# Varying an antibody against a bacterial nuclease

The target is a bacterial nuclease: MREKQIEQKLVKEIKKLNGLCLKLTCPGFAGMPDRLILLPTGRIGFVEVKRKGEKPRPIQITRHKLLKSLGFKVYVLDDEKQIKEVIRNILGGDA

The starting antibody Fv, with heavy (H:) and light (L:) chains each numbered sequentially: VH: QVQLQESGPGLVKPSETLSLTCTVSGFSVSEADWHWVRQAPGKGLEWLGVINTSLATNYNTPFTSRLTISVDTSKNQFSLKLSSVTAADTAVYYCARDRLFSLDHWGQGTLVTVSS VL: EIVLTQSPDFQSVTPKEKVTITCRASQSVYHQLHWYQQKPDQSPKLLIKHESTLVSGIPSRFSGSGSGTDFTLTINSLEAEDAATYYCQQNLRYPVTFGQGTKLEIK

The predicted pose of the binder on its target:
């Protein structure tokens, strides 16, 4: 499955929950996750979308660790079957 | 259109294993999470467990030692096995589809009576 | 475990009146609270998902509101076919739980 197809599915699923799945661009700060997810009420998460089996680049791993150290939720998504559980985790469900 | 149908024996003897199958039509069993829910006569809904698209399971605490939920993708079915049954397990058993946290399709239910 | 407590357990209601059923969660479920209708000898039917989203084919007299721990199902002009038991449910944290039910009868 191509990265774009997985990302489009994520956007659709977030919209069904009255959320926003925003393309994240941070000039001058490379390696930030592809998507910022905002869900009611006040739930926030970052998602890096990859092709099936593909790993984050080293700079992305560094940024993921930074975001987690600040207390934010960060996920790598390489399969559309993961989308529901990524959403559950952002919403504060089972850890 | 999606349809779910429970099947299995309506009478099970105490100490034996209750075994039910939910046949799914109009939708692939590999594309959603699947739940079993039961309702004792005159009582409310009791969640038994779920199997997700990755075949991981989660069972309600009282049933963790007795309950198995499984999927057969070749028959487009998922199943319930509840071992060591007693009269307290007499209930209508429902299968249900989970799409994004809500149970949007339910089977018609099948009564299972546990009696000698 | 997240306990869902419904109120009232039972209500007898005159047709065309407004009915309000509440569900209180022991922990926040944000907007992930769902409502089901069960008529006698029938399966539960999903009415409202994600706190306030009306399911396709459900009459517009049904609505949901709330968030966090306090939720309300409203029937704005009760009809005879609305006599049923109503359940709230959360599926955000395992175990999945239902409220104890609210039985609605027509006077």
């Amino acid at each position: 499955m191509r990265e774009k197809q997985i990302e489009q599915k994520l956007v659709k699923e977030i919209k069904k929950l009255n959320g926003l799945c925003l393309k994240l661009t941070c000039p001058g700060f490379a390696g930030m996750p592809d998507r910022l997810i905002l869900l009611p009420t006040g739930r926030i998460g970052f998602v890096e979308v990859k092709r099936k089996g593909e790993k984050p680049r080293p700079i992305q791993i560094t940024r993921h660790k930074l975001l987690k150290s600040l207390g934010f939720k960060v996920y790598v998504l390489d399969d559309e079957k993961q989308i529901k559980e990524v959403i559950r985790n952002i919403l504060g469900g089972d850890a | 259109q999606v349809q779910l149908q429970e099947s299995g024996p309506g009478l099970v003897k105490p100490s034996e294993t209750l075994s039910l199958t939910c046949t799914v039509s109009g939708f692939s069993v590999s594309e959603a999470d699947w739940h079993w829910v039961r309702q004792a006569p005159g009582k409310g809904l009791e969640w038994l467990g779920v199997i997700n698209t990755s075949l991981a399971t989660n069972y309600n605490t009282p049933f963790t030692s007795r309950l198995t939920i499984s999927v057969d993708t070749s028959k487009n079915q998922f199943s319930l096995k509840l071992s060591s049954v007693t009269a307290a397990d007499t209930a209508v058993y429902y299968c249900a589809r989970d799409r994004l946290f809500s149970l949007d399709h339910w089977g018609q239910g099948t009564l299972v009576t546990v009696s000698s | 475990e997240i306990v869902l407590t419904q109120s009232p357990d039972f209500q007898s209601v005159t047709p065309k009146e407004k009915v309000t059923i509440t569900c209180r969660a022991s922990q926040s479920v944000y907007h992930q609270l769902h409502w089901y209708q069960q008529k006698p000898d029938q399966s539960p039917k999903l009415l409202i998902k994600h706190e306030s989203t009306l399911v396709s084919g459900i009459p517009s007299r049904f609505s949901g509101s709330g968030s966090g721990t306090d939720f309300t199902l409203t029937i704005n002009s009760l009809e005879a076919e609305d006599a049923a038991t109503y359940y709230c449910q959360q599926n955000l944290r395992y175990p999945v739980t239902f409220g104890q039910g609210t039985k609605l009868e027509i006077k």

Every structure and binding outcome here is a prediction from a modeled interface, and none has been measured.

## Mutant 1: L:Tyr30Trp

L:Tyr30Trp, in CDR-L1, is strongly disfavored by the calculation. In the starting antibody, our working design for now, the tyrosine lies against the target's Arg43 and Leu91. Tryptophan yields no reliable model of the complex, possibly because its larger ring does not fit there.

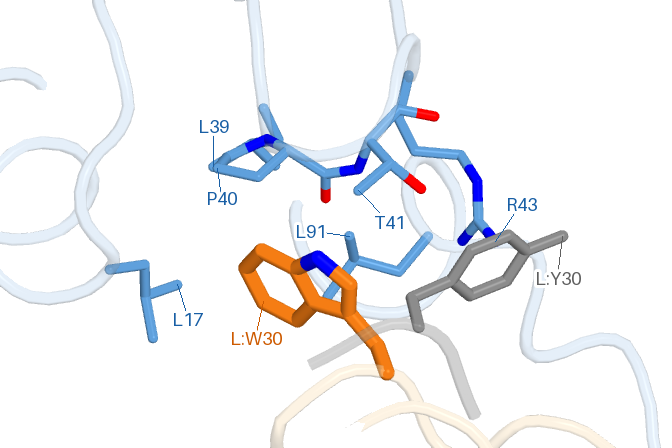
L:Tyr30Trp near target Arg43 and Leu91, with the old side chain in gray, the new one in orange and target residues in blue. Throughout, dashed lines are the polar contacts of just the one model drawn; the text goes by what most predictions agree on, which may be fewer bonds.

## Mutant 2: L:Leu92Phe

Computed binding goes down sharply with L:Leu92Phe. This CDR-L3 leucine makes a backbone hydrogen bond to target Arg88 and nestles against Arg88, Leu91 and Gly93. The mutant cannot be placed with confidence, which suggests that a rigid aromatic ring is too bulky so close to the target.

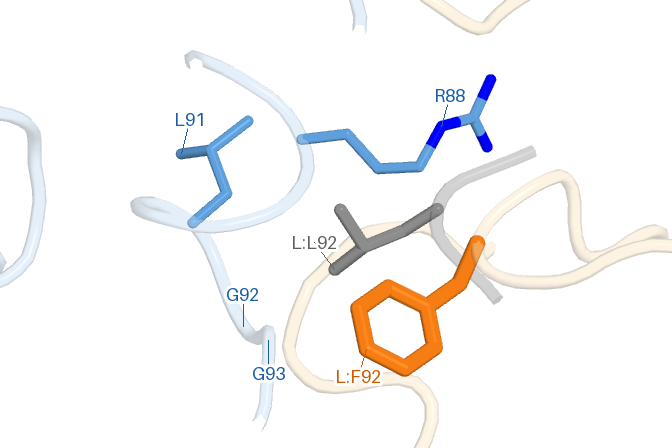
L:Leu92Phe beside target Arg88, Leu91, Gly92 and Gly93.

## Mutant 3: H:Phe101Glu and L:His50Asp

Together, H:Phe101Glu and L:His50Asp underperform in silico. The CDR-H3 phenylalanine normally rests on target Lys84, Ile87 and Arg88, and the CDR-L2 histidine on target Leu17.

With acids in place of these rings, the antibody docks differently. H:Glu101 forms a salt bridge with target Lys55 and touches Ile61 and Lys65, while L:Asp50 pairs with that same Lys65. The charges probably suit the original nonpolar contacts poorly, though their separate effects are unknown.

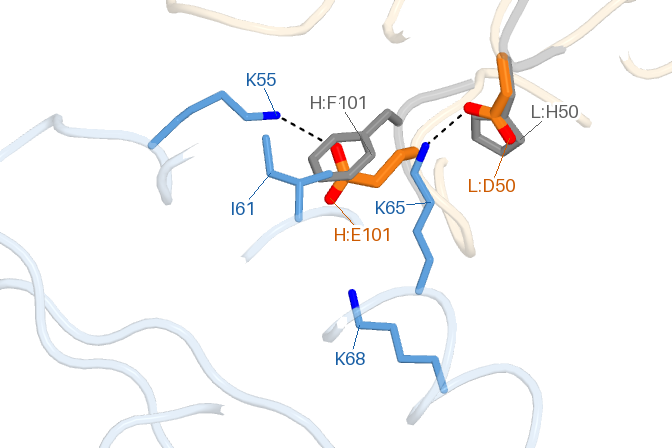
H:Phe101Glu and L:His50Asp near target Lys55, Ile61 and Lys65, with the old binder laid onto the new pose.

## Mutant 4: L:Tyr94Ile

L:Tyr94Ile is expected to reduce affinity. The CDR-L3 tyrosine lies against target Arg88 and hydrogen-bonds to it, and also makes a backbone hydrogen bond to target Asp94. Isoleucine has neither the flat ring nor the hydroxyl, which may be why no dependable pose emerges.

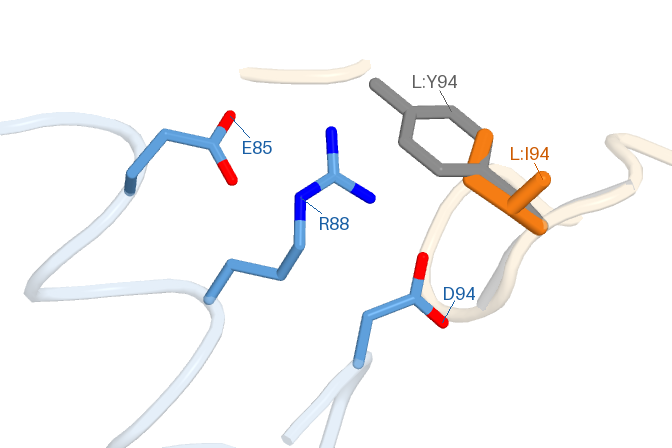
L:Tyr94Ile laid onto the earlier pose, near target Glu85, Arg88 and Asp94.

## Mutant 5: H:Thr53Gln and H:Asp98Arg

The combination of H:Thr53Gln and H:Asp98Arg is predicted to be very damaging. In the working design, the CDR-H2 threonine touches target Lys81 and the CDR-H3 aspartate forms a salt bridge with target Lys84. The mutant's placement is uncertain. A positive arginine facing that lysine is a plausible cause, but the glutamine may contribute too.

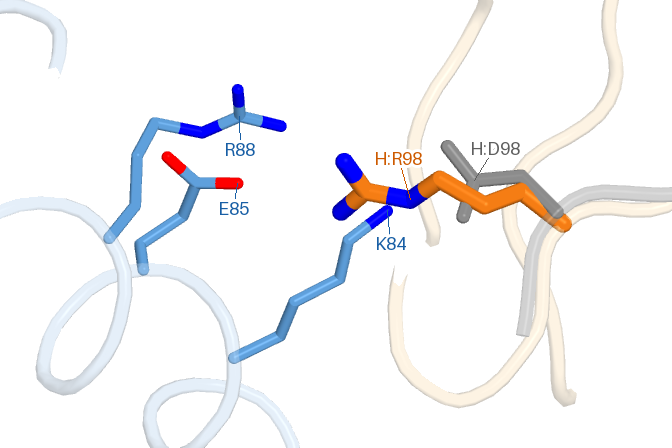
H:Asp98Arg laid onto the earlier pose, near target Lys84, Glu85 and Arg88.

## Mutant 6: L:Tyr30Glu and L:His31Phe

With L:Tyr30Glu and L:His31Phe in CDR-L1, computed binding goes up, and both mutations enter the working design. Where tyrosine simply leaned on target Arg43, glutamate forms a salt bridge with it and still touches Leu91. The histidine lay against target Pro40 and Thr41, whereas phenylalanine reaches Leu17, Pro40 and Leu91.

An acid now meets a base, and a nonpolar ring meets a hydrophobic patch. Either or both could account for the gain.

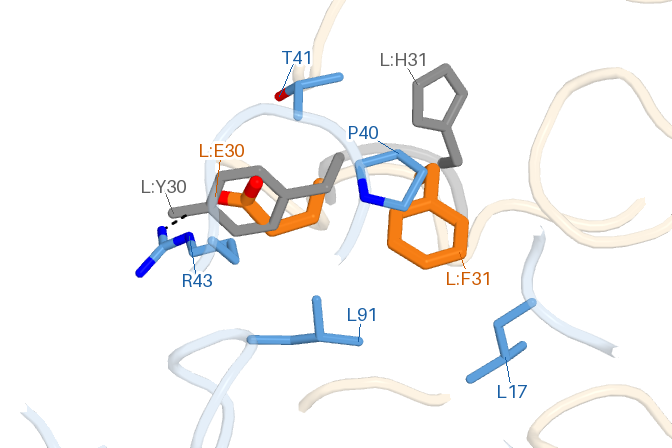
L:Tyr30Glu and L:His31Phe among target Leu17, Pro40, Thr41, Arg43 and Leu91.

## Mutant 7: H:Phe101Arg

H:Phe101Arg underperforms the new working design by a wide margin in silico. Phenylalanine covers target Ile87 and the neighboring Lys84 and Arg88, whose long side chains offer nonpolar surface beneath their charged tips. Arginine gives no trustworthy pose, probably because it sacrifices the ring and brings positive charge to a basic spot.

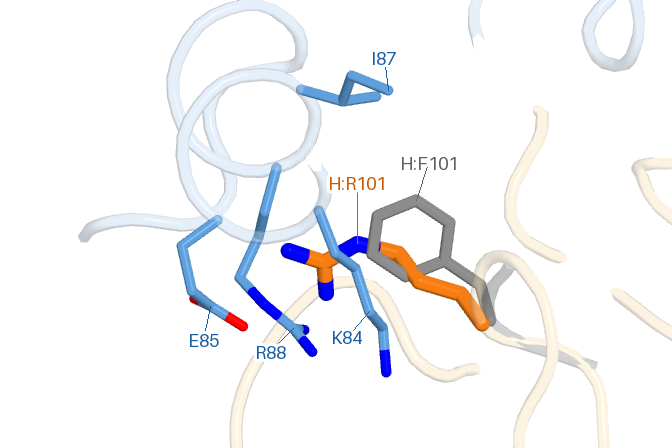
H:Phe101Arg laid onto the earlier pose, near target Lys84, Ile87 and Arg88.

## Mutant 8: L:Asn91Phe

The calculation disfavors L:Asn91Phe in CDR-L3. The backbone hydrogen bond to target Arg88 disappears, and the new ring only grazes target Lys84. L:Tyr94 also loses its hydrogen bond to Arg88, so the added bulk seems to disturb how the loop holds that arginine. Elsewhere, L:Glu30 gains a hydrogen bond to target Thr41 and H:Asp33 is no longer close to target Glu85, apparently without making up the loss.

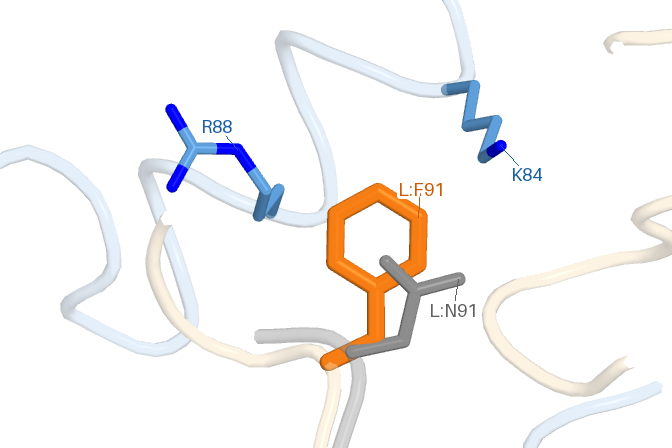
L:Asn91Phe beside target Lys84 and Arg88.

## Mutant 9: H:Leu100Trp and L:Arg93Val

Pairing H:Leu100Trp with L:Arg93Val is expected to reduce affinity greatly. The CDR-H3 leucine sits against target Lys16 and Leu17, while the CDR-L3 arginine hydrogen-bonds to the backbone of target Gly92 and touches Gly93. No convincing complex is found for the mutant. Tryptophan may crowd its site and valine's side chain cannot hydrogen-bond, so either could be responsible.

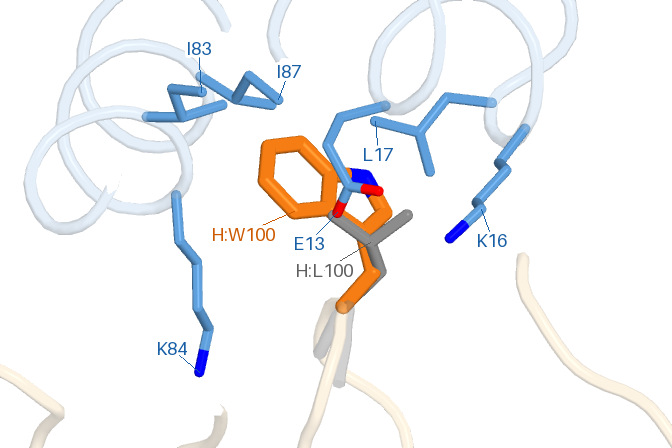
H:Leu100Trp laid onto the earlier pose, near target Glu13, Lys16, Leu17 and Ile87.

## Mutant 10: H:Leu100Val

Computed binding goes down with H:Leu100Val. Like leucine, valine touches target Lys16 and Leu17. Meanwhile H:Phe101 gains contact with Leu17, L:Glu30 hydrogen-bonds to target Thr41, and H:Asp33 is no longer near target Glu85. These contacts do not explain the decline, although the shorter side chain may fill the space less snugly.

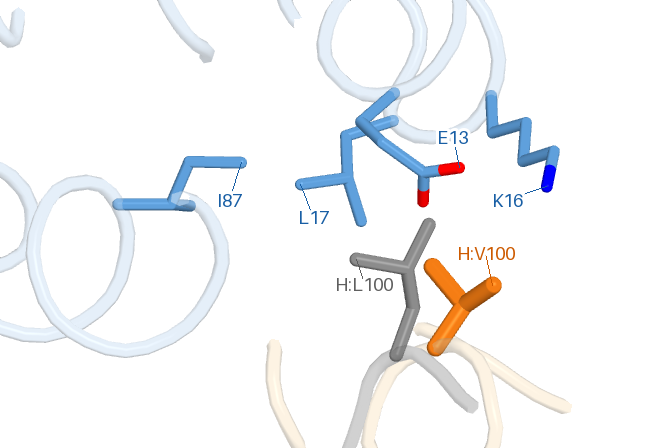
H:Leu100Val beside target Glu13, Lys16, Leu17 and Ile87.

## Mutant 11: H:Asp33Glu and L:Arg93Gln

H:Asp33Glu with L:Arg93Gln is heavily disfavored by the calculation. In CDR-H1, the longer acid keeps the salt bridge to target Lys84, adds packing against it and avoids the like charge of Glu85. L:Glu30 also gains the hydrogen bond to target Thr41.

The glutamine still touches target Gly93 but lacks arginine's hydrogen bond to the Gly92 backbone. That loss may matter, yet the contacts hardly explain so large a drop, and neither mutation is isolated here.

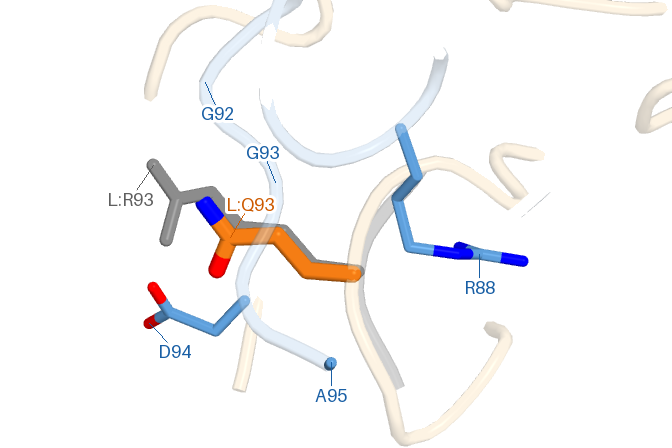
L:Arg93Gln near target Arg88, Gly92, Gly93 and Ala95.

## Mutant 12: L:Leu92Trp

L:Leu92Trp is predicted to be severely damaging. In the working design, leucine fits against target Leu91 and Gly93 and makes its backbone hydrogen bond to Arg88. Tryptophan, like phenylalanine before it, leaves the complex without a reliable pose, strengthening the inference that this position has little room for a ring.

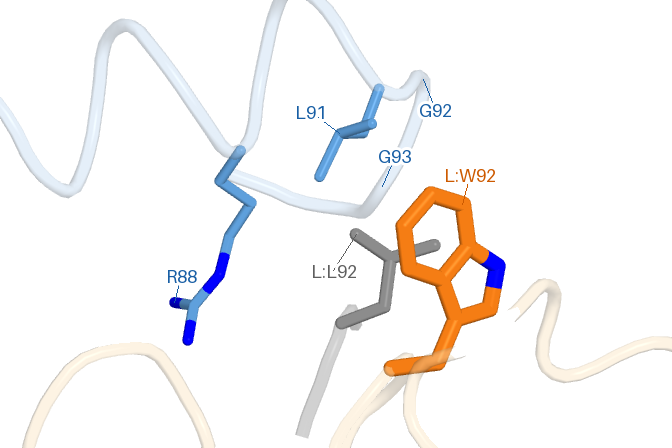
L:Leu92Trp beside target Arg88, Leu91, Gly92 and Gly93.

## Mutant 13: H:Asp98Ile and L:Phe31Tyr

Computed binding falls steeply when H:Asp98Ile is combined with L:Phe31Tyr. Isoleucine removes the charge that pairs with target Lys84, and tyrosine adds a polar hydroxyl to the ring lying on target Leu17, Pro40 and Leu91. The modeled pose is too uncertain to show new contacts. Both mutants that replace H:Asp98 fare badly, hinting that its salt bridge matters, but each carries a second mutation.

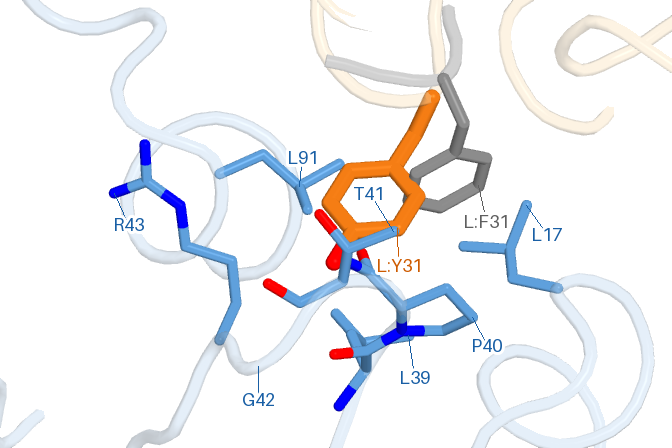
L:Phe31Tyr laid onto the earlier pose, near target Leu17, Pro40 and Leu91.

## Mutant 14: H:Leu100Phe

In silico, H:Leu100Phe greatly underperforms the working design. The ring keeps leucine's contact with target Leu17 but trades Lys16 for Glu13, and L:Glu30 picks up the hydrogen bond to target Thr41. Since the smaller valine also loses ground, this site appears to select for leucine's size and shape as well as its hydrophobicity.

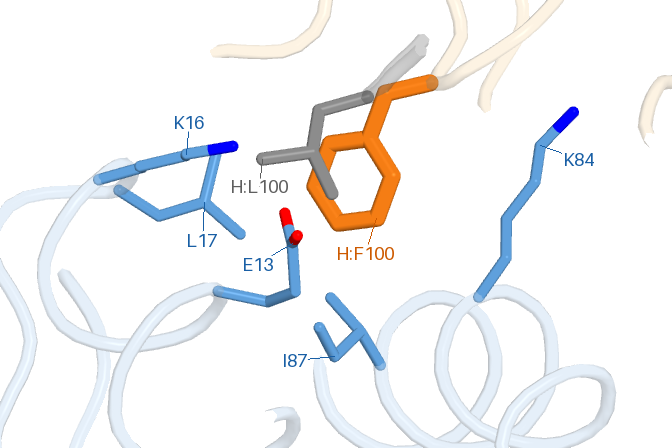
H:Leu100Phe beside target Glu13, Lys16 and Leu17.

## Mutant 15: L:Gln32Ile

L:Gln32Ile is expected to enhance affinity and joins the working design. Both side chains at this CDR-L1 position touch target Leu91, but isoleucine offers it a hydrocarbon surface in place of a polar amide, which is probably the better match. The hydrogen bond from L:Glu30 to target Thr41 appears too. Because it also turns up in several disfavored mutants, it is a weak explanation on its own.

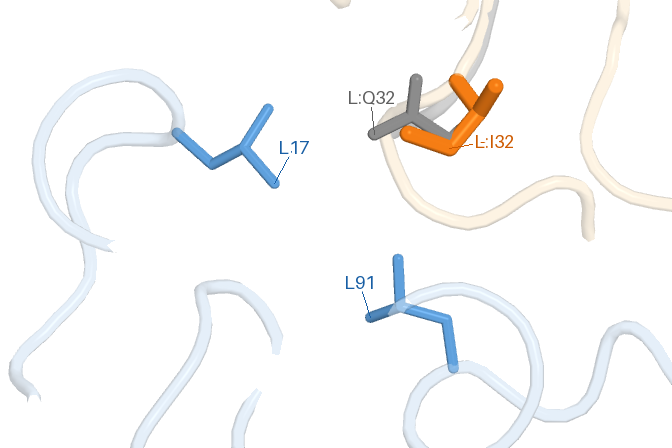
L:Gln32Ile near target Leu17 and Leu91.

## Mutant 16: H:Thr53Ile

The calculation favors H:Thr53Ile, and it is carried forward. This CDR-H2 position rests against target Lys81 before and after the change. Lysine has a long hydrocarbon stem, and isoleucine may cover it better than the smaller, more polar threonine does.

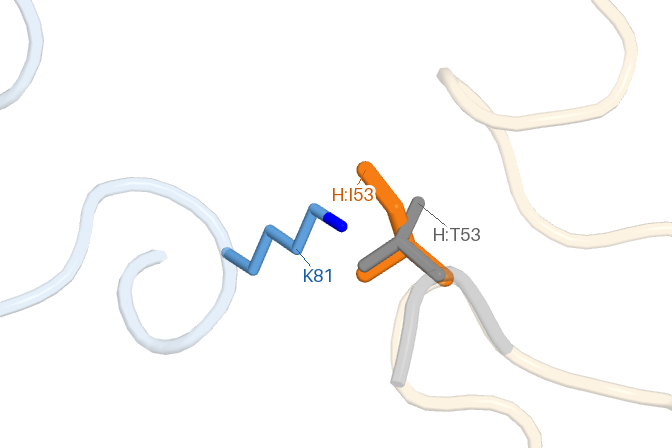
H:Thr53Ile beside target Lys81.

## Mutant 17: H:Ile53Val

H:Ile53Val is predicted to be tolerated, with computed binding about unchanged, so the working design keeps isoleucine. Valine maintains the contact with target Lys81. Since it is close to threonine in size, the earlier gain probably owes more to nonpolar character than to extra length.

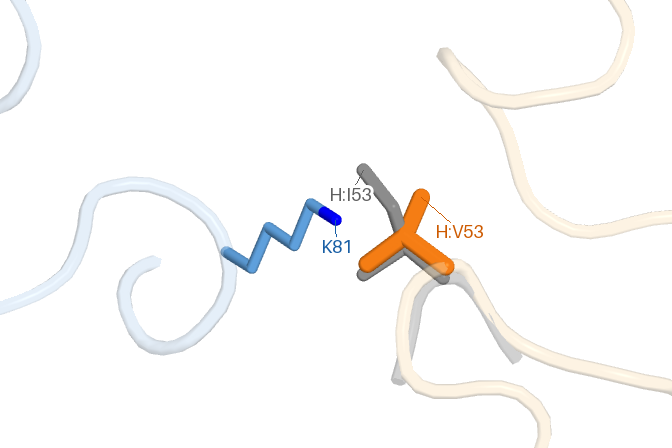
H:Ile53Val beside target Lys81.

## Mutant 18: H:Ala56Asn and H:Arg99Asp

H:Ala56Asn and H:Arg99Asp are jointly predicted to be advantageous, and both are kept. Position 56 in CDR-H2 has no consistent contact with the target as either residue. In CDR-H3, the arginine sat near the positive charges of target Lys9 and Lys16, while the aspartate makes no lasting contact.

Relief of charge repulsion is a reasonable explanation, though the asparagine's share cannot be separated. Elsewhere, L:Glu30 gains packing against target Thr41 and H:Leu100 loses a contact with target Glu13.

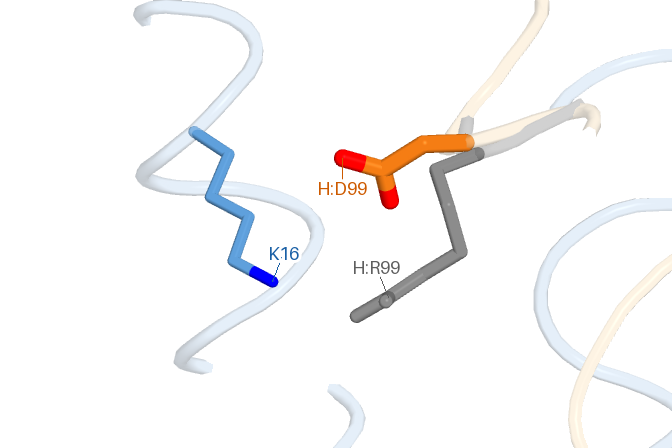
H:Arg99Asp near target Lys16.

## The resulting design

Mutant 18 is the best design overall. It far outperforms the starting antibody in silico, and its interface is modeled with confidence. It carries H:Thr53Ile, H:Ala56Asn, H:Arg99Asp, L:Tyr30Glu, L:His31Phe and L:Gln32Ile.

Its sequence: VH: QVQLQESGPGLVKPSETLSLTCTVSGFSVSEADWHWVRQAPGKGLEWLGVINISLNTNYNTPFTSRLTISVDTSKNQFSLKLSSVTAADTAVYYCARDDLFSLDHWGQGTLVTVSS VL: EIVLTQSPDFQSVTPKEKVTITCRASQSVEFILHWYQQKPDQSPKLLIKHESTLVSGIPSRFSGSGSGTDFTLTINSLEAEDAATYYCQQNLRYPVTFGQGTKLEIK

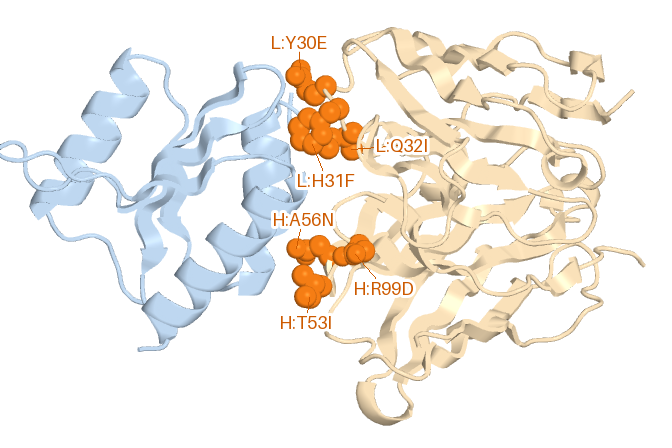
The whole final complex, with the target in pale blue, the binder in pale orange and side chains that differ from the start as orange spheres.

## What this target wants from a binder

Along the target helix bearing Lys81, Lys84, Ile87 and Arg88, the predictions favor acids alongside nonpolar packing. H:Asp33 and H:Asp98 pair with Lys84, H:Phe101 lays its ring across the helix, and isoleucine or valine at H:53 meets Lys81.

Around target Leu17, Pro40 and Leu91, they favor well-fitted hydrophobic side chains: leucine at H:100, isoleucine at L:32 and phenylalanine at L:31. That phenylalanine is favored in combination with glutamate at L:30, which pairs with target Arg43.

In CDR-L3, the calculation prefers to keep L:Asn91, L:Leu92, L:Arg93 and L:Tyr94, which hydrogen-bond to target Arg88 and the backbone of the target's C-terminal tail.

The predictions argue against aromatic rings at L:91, L:92 and H:100, tryptophan at L:30, shortening H:100 to valine, and charge at H:101. On the less direct evidence of paired mutations, they also favor keeping arginine out of H:98 and H:99, where it would face the target's lysines.